Biochemist: The target is Bacteriocin-protection, YdeI or OmpD-Associated.

Target sequence: MTKREISGGMVHELPEDLKKALIAHPEALETWEDITPLARNEWICWVESAKKIATRNKRINWGCESLSEGKRRPCCWPGCPHR

Starting minibinder: SEEEEKRKVKRAFLLMHRFMVDFYDYMGEEDDSEEERRKKKKKARKSYKRARKYADKLHKEYPDNEIVQEMIEVLNRKEPYMSQ

A model of the two together, with the target as the first chain:
Amino acid sequence: MTKREISGGMVHELPEDLKKALIAHPEALETWEDITPLARNEWICWVESAKKIATRNKRINWGCESLSEGKRRPCCWPGCPHR
Amino acid sequence: SEEEEKRKVKRAFLLMHRFMVDFYDYMGEEDDSEEERRKKKKKARKSYKRARKYADKLHKEYPDNEIVQEMIEVLNRKEPYMSQ
């Protein structure tokens, strides 16, 4: 019995641009695979909430940098939009 | 009973997802007018309350469920931004 189908039912598919960025940053991908489905969903929600493509790309880049540093969730504090 | 627990956890996950969407929509844009930000905050508070109520109930029913424990931690972390 595999658990992958069950946890993925509520997690949106990984957007292609974010997927390519994670593949290009092995240390970020390592963190991504270590965090929980809820945390991954939070990163995806943060990226997808950007209305402008330029903002979205900045969030993807900052997300990969954060994940490479071992950060597990997007920064949600007022003074730290992407720590 | 195990299937029922998984179904309830999936439902809580959907409510958490809705809250996360509304939360980051509120936190993310500097171009919003004051009225737009107020509407986004109200929406995020509403989805927060829904997710909180359900996750709290589920935590009492299944206190050892680690996914639900994580939901509680996320809600606690974000609560200061929703309580104003």

Structural biologist: All structures and binding effects discussed here are predictions, not measurements.

Biochemist: Does Y81W compromise binding relative to the starting design, our first reference?

Structural biologist: No, predicted binding matches it. Either ring, on the binder's third helix, rests against target W77 and P78, so the larger one apparently adds little. Y81 stays.

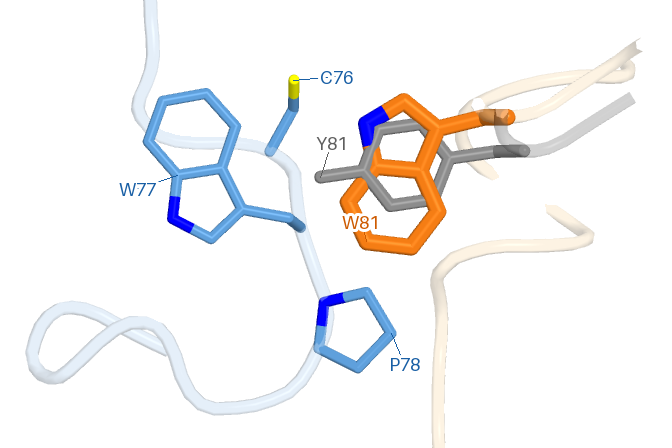
Y81W near target C76, W77 and P78, with the old side chain gray, the new one orange and target residues blue. Dashes in these pictures mark polar contacts in a single prediction; the text follows the consensus of the predictions, so the two can differ.

Biochemist: Is F13P+E70H likely to hurt the interaction?

Structural biologist: Yes, badly: no reliable complex is predicted. In the reference, first-helix F13 lies against target M10, V11, P37, L38 and N41, while third-helix E70 hydrogen-bonds to target T36 and forms a salt bridge with R73. Proline disrupts helices and histidine lacks the negative charge, so either could be responsible.

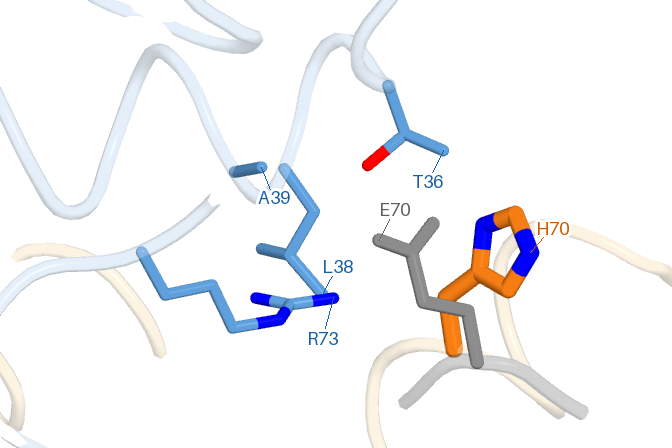
E70H near target T36, L38, A39 and R73.

Biochemist: Is binding lost with K40L?

Structural biologist: No, it's preserved in the prediction. K40, on the second helix, sits near the like charge of target K51, which leucine only grazes. That repulsion seems to cost little, and K40 stays.

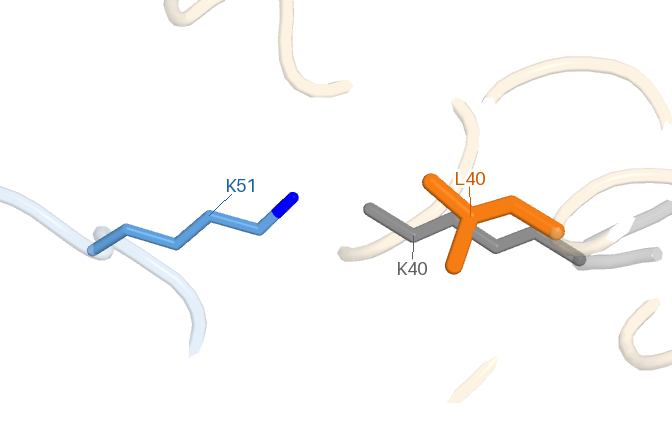
K40L beside target K51.

Biochemist: Say what M20L+K78E does to the interaction.

Structural biologist: It's predicted to loosen it. First-helix M20 touches target L38, E42 and C45, whereas leucine reaches only E42. On the third helix, the charge reversal trades K78's salt bridge with target E42 for a hydrogen bond to target H82. Either loss could matter, and neither change is kept.

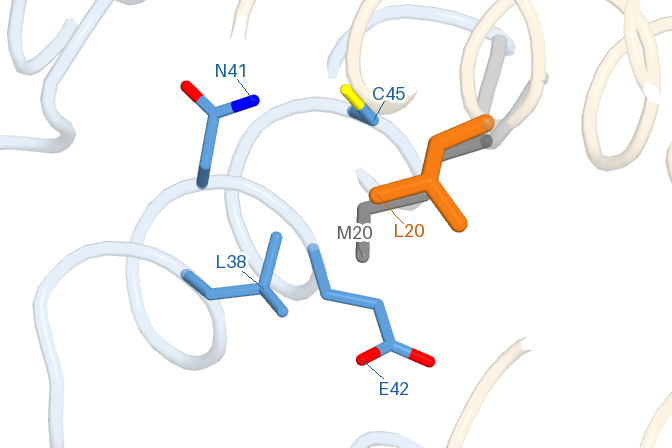
M20L near target L38, N41, E42 and C45.

Biochemist: Does M20F weaken binding?

Structural biologist: No, it strengthens predicted binding and becomes the reference. Phenylalanine keeps the contacts with target L38, E42 and C45, and its broad, rigid ring probably covers that helical surface better. Binder M16 also settles against target L38, though binder Y24 slips off target C76.

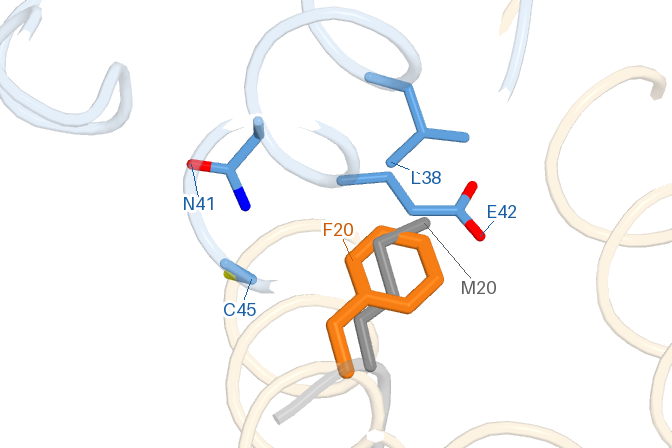
M20F near target L38, N41, E42 and C45.

Biochemist: Is binding enhanced by H17T+E30D?

Structural biologist: No, it's essentially unaltered in the model, so the reference stands. Threonine on the first helix does what histidine does, touching target H12 and hydrogen-bonding to N41. Either acid at loop position 30 merely skims the target.

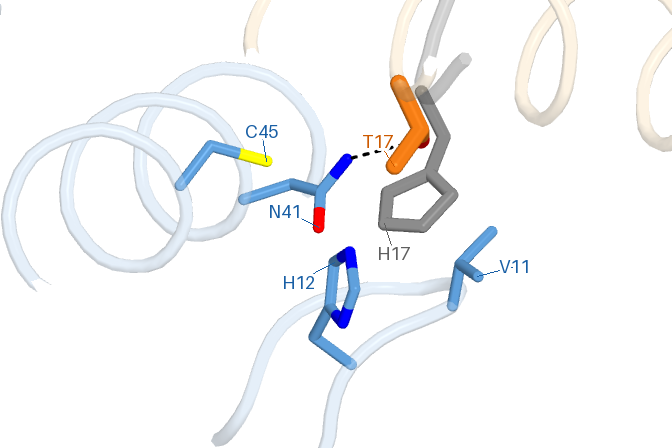
H17T near target V11, H12, N41 and C45.

Biochemist: Does E30V+E70D compromise binding?

Structural biologist: Yes, the prediction is worse, so both are dropped. Valine loses the loop's faint contact. Aspartate keeps the hydrogen bond to target T36 and the salt bridge with R73, but no longer lies snugly against R73. Shorter reach may be the problem, though the two changes can't be separated.

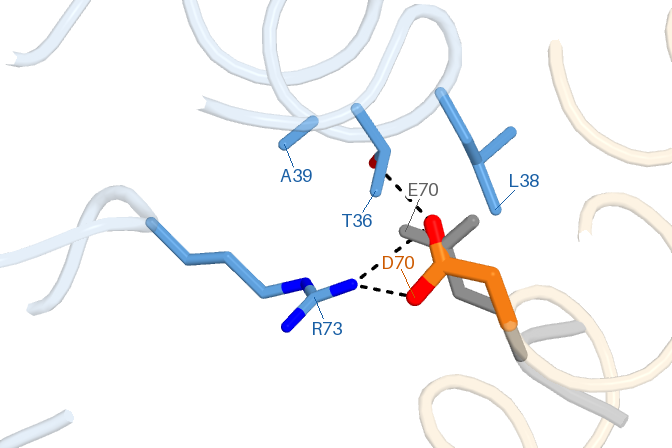
E70D near target T36, L38, A39 and R73.

Biochemist: Is F13I likely to hurt the interaction?

Structural biologist: Yes, it likely does. The ring spans target M10, P37, L38 and N41, while isoleucine retains only M10. Being hydrophobic seems insufficient without the size to bridge the target's loop and helix. F13 stays.

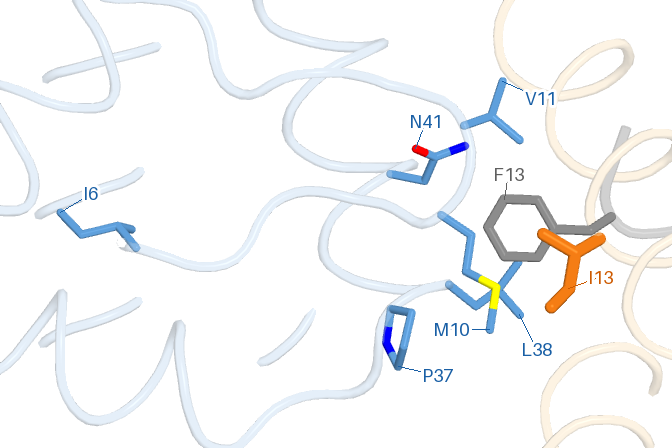
F13I near target I6, M10, V11, P37, L38 and N41.

Biochemist: Is binding lost with Y24I?

Structural biologist: Yes, predicted binding declines sharply, so Y24 stays. This first-helix tyrosine hydrogen-bonds to target E42 and nestles against W46 and P74. Isoleucine can't make that bond and instead touches target C45, W46, S49 and C76. The salt bridges from binder D31 to target K52 and binder K78 to target E42 also vanish, suggesting that tyrosine helps position the whole binder.

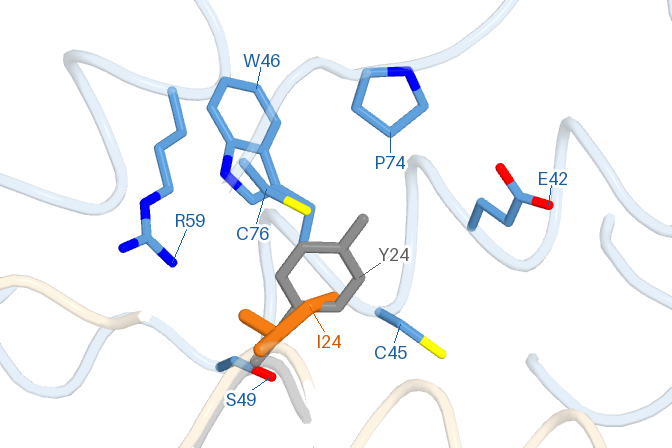
Y24I near target E42, C45, W46, S49, R59, P74 and C76.

Biochemist: Say what H17T+V21L does to the interaction.

Structural biologist: It tightens the modelled interaction, and the pair joins M20F in the reference. Threonine keeps the hydrogen bond to target N41 but leaves H12. One helical turn along, leucine sits firmly against target C45, which valine only brushes. Since H17T makes no difference alongside E30D, leucine's longer reach is the likelier cause, but V21L isn't tested alone.

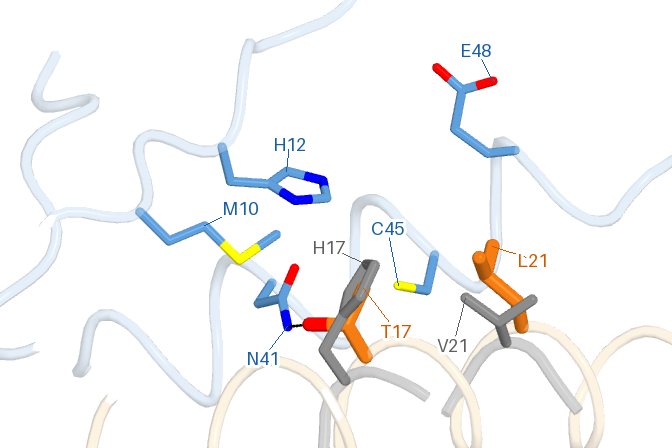
H17T+V21L near target M10, H12, N41, C45 and E48.

Biochemist: Does F20R weaken binding?

Structural biologist: Yes, severely in the prediction, which gives no dependable binding arrangement. Arginine might seem a partner for target E42, but it would put a charge where the ring covers target L38 and C45, which is probably costly. F20 stays.

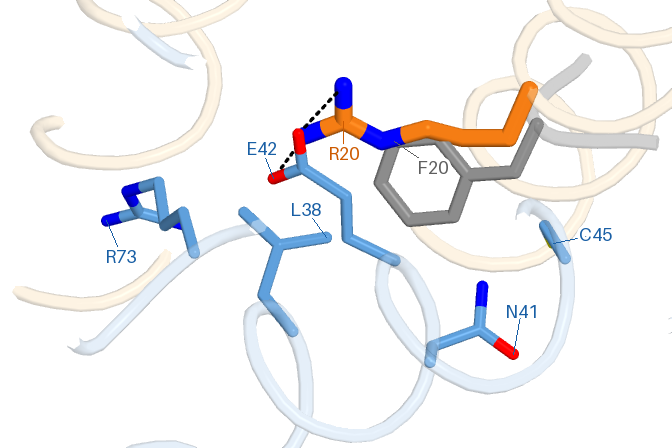
F20R near target L38, N41, E42, C45 and R73.

Biochemist: Is binding enhanced by Y81W on the current reference?

Structural biologist: No, predicted binding is again about the same. Tyrosine here touches and hydrogen-bonds to target W77. Tryptophan gives up the bond but spreads across target W77, P78 and G79, perhaps an even trade. Y81 remains.

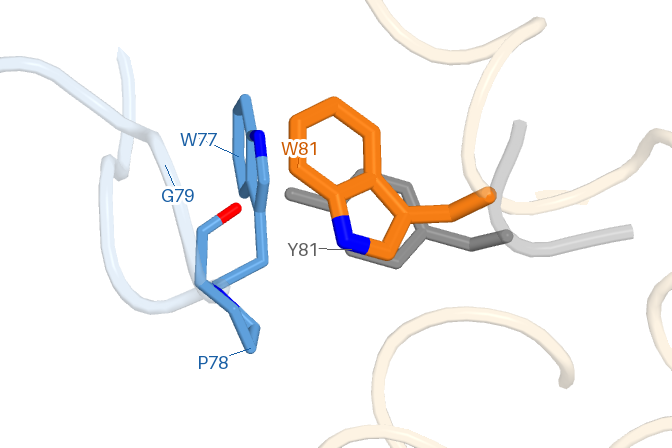
Y81W near target W77, P78 and G79.

Biochemist: Does M16W compromise binding?

Structural biologist: Yes, it's predicted to be far worse, so M16 stays. This first-helix methionine hardly reaches target L38, whereas tryptophan presses against it. That added contact doesn't explain the loss, though the bulky ring might crowd binder F13 and F20 on neighboring turns.

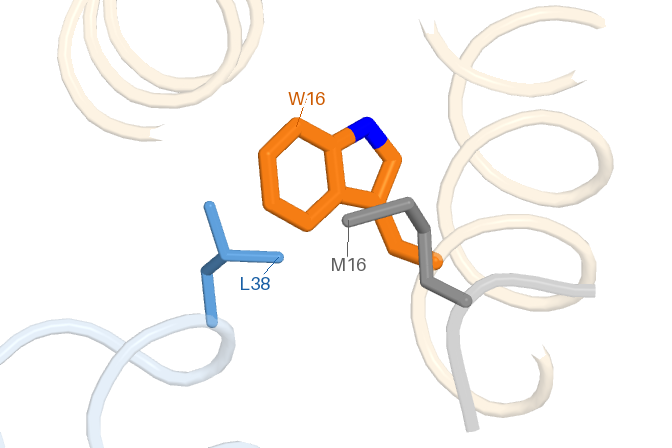
M16W beside target L38.

Biochemist: Is F20L likely to hurt the interaction?

Structural biologist: Yes, it's expected to hurt considerably, and F20 stays. Leucine touches target E42 and C45 but misses L38, as it also does in M20L+K78E. New contacts from binder L21 to target H12 and binder Y24 to target C45 don't compensate. Position 20 seems to need an uncharged side chain long enough to reach target L38.

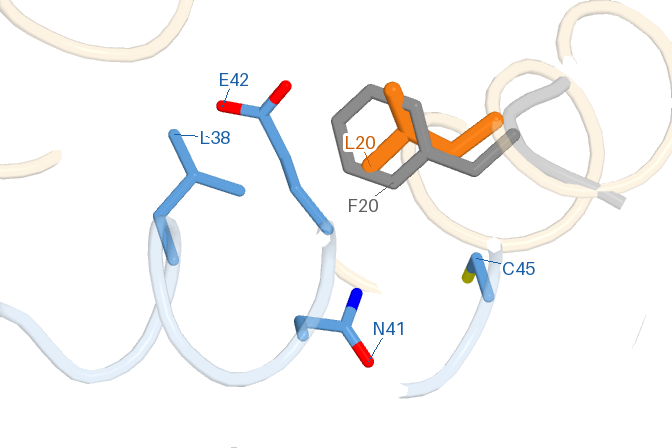
F20L near target L38, N41, E42 and C45.

Biochemist: Is binding lost with E29R?

Structural biologist: No, it's predicted to hold, and the reference stands. Glutamate in this binder loop only grazes target R59, and arginine finds no lasting partner. Binder E30 picks up contacts with target A50, K51 and the K52 backbone, without evident net benefit.

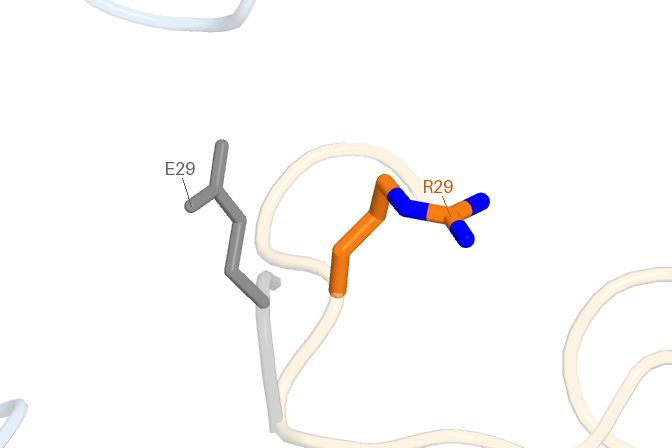
E29R, with no target residue close enough to be drawn.

Biochemist: Say what E70S does to the interaction.

Structural biologist: It loosens the predicted interaction. Short, neutral serine loses the hydrogen bond to target T36 and the salt bridge with R73, and scarcely reaches L38. This isolated change suggests that glutamate matters in its own right. E70 stays.

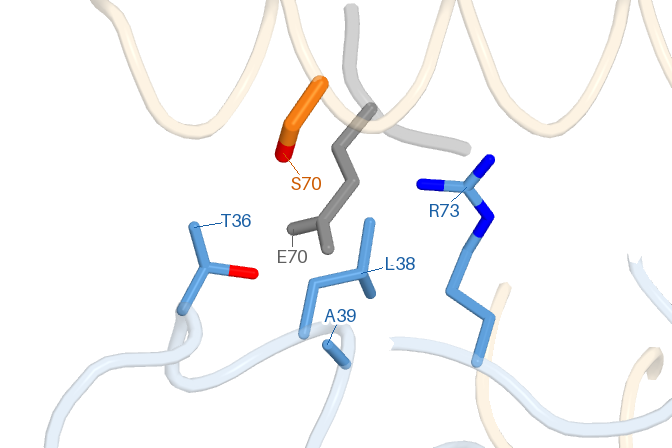
E70S near target T36, L38, A39 and R73.

Biochemist: Does T17K+L21V weaken binding?

Structural biologist: Yes, in the model it does, so neither is kept. Lysine touches target H12 but lacks the hydrogen bond to N41 that threonine and histidine both make. Valine withdraws to a glancing contact with target C45. Both losses plausibly contribute.

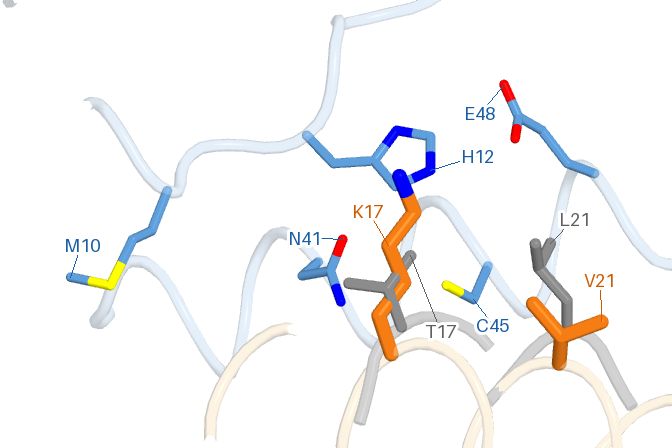
T17K+L21V near target M10, H12, N41, C45 and E48.

Biochemist: Is binding enhanced by E70Q?

Structural biologist: No, predicted binding is diminished, and E70 stays. Glutamine has glutamate's length and still hydrogen-bonds to target T36, but loses L38 and the salt bridge with R73. Binder Y81 also stops resting on target W77. Taken with serine and aspartate, this suggests that both charge and reach count.

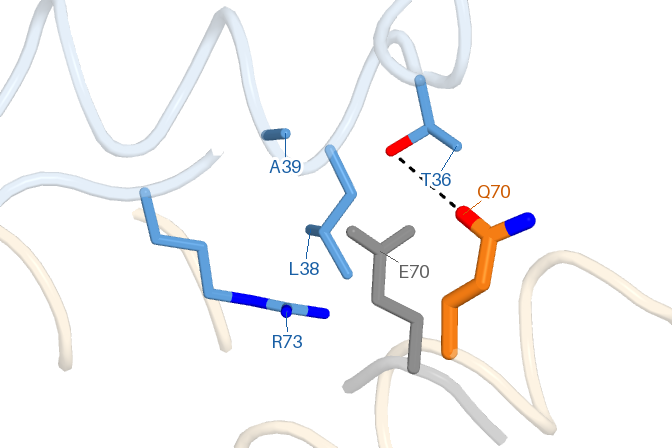
E70Q near target T36, L38, A39 and R73.

Biochemist: Does V9T compromise binding?

Structural biologist: No, the prediction matches the reference. Neither side chain at this first-helix position holds a contact with the target, which probably explains why the added hydroxyl makes no difference. V9 stays.

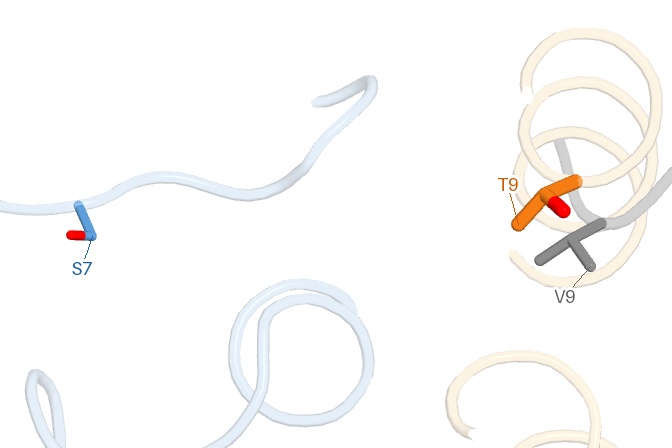
V9T near target S7.

Biochemist: Which design comes out best overall?

Structural biologist: The one carrying H17T+M20F+V21L. Its predicted binding is far better than the starting design's, and its interface is modelled with confidence.

Final sequence: SEEEEKRKVKRAFLLMTRFFLDFYDYMGEEDDSEEERRKKKKKARKSYKRARKYADKLHKEYPDNEIVQEMIEVLNRKEPYMSQ

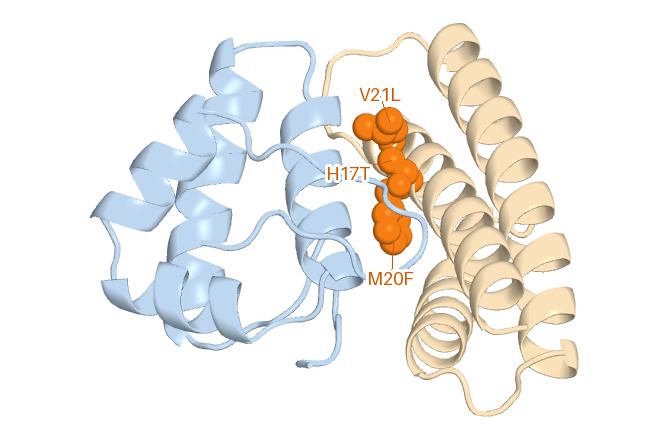
The final complex, with the target pale blue, the binder pale orange and side chains that differ from the start as orange spheres.

Biochemist: What does this target want from a binder?

Structural biologist: The predictions favor a first helix that presents aromatic rings: F13 across target M10, P37, L38 and N41; F20 over target L38, E42 and C45; and Y24 against target W46 and P74, with a hydrogen bond to E42. Between them, they favor a hydrogen-bonding side chain at 17 for target N41 and leucine at 21 for target C45, though the evidence there comes from paired changes.

On the third helix, they favor glutamate at 70, with the length and charge to engage target T36 and R73. The best model also retains salt bridges from binder K78 to target E42 and binder D31 to target K52, neither tested alone. Binder positions 9, 29, 40 and 81 tolerate the replacements tried.

The predictions argue against smaller aliphatic side chains at 13, 20 or 24, arginine at 20, tryptophan at 16 and a neutral side chain at 70.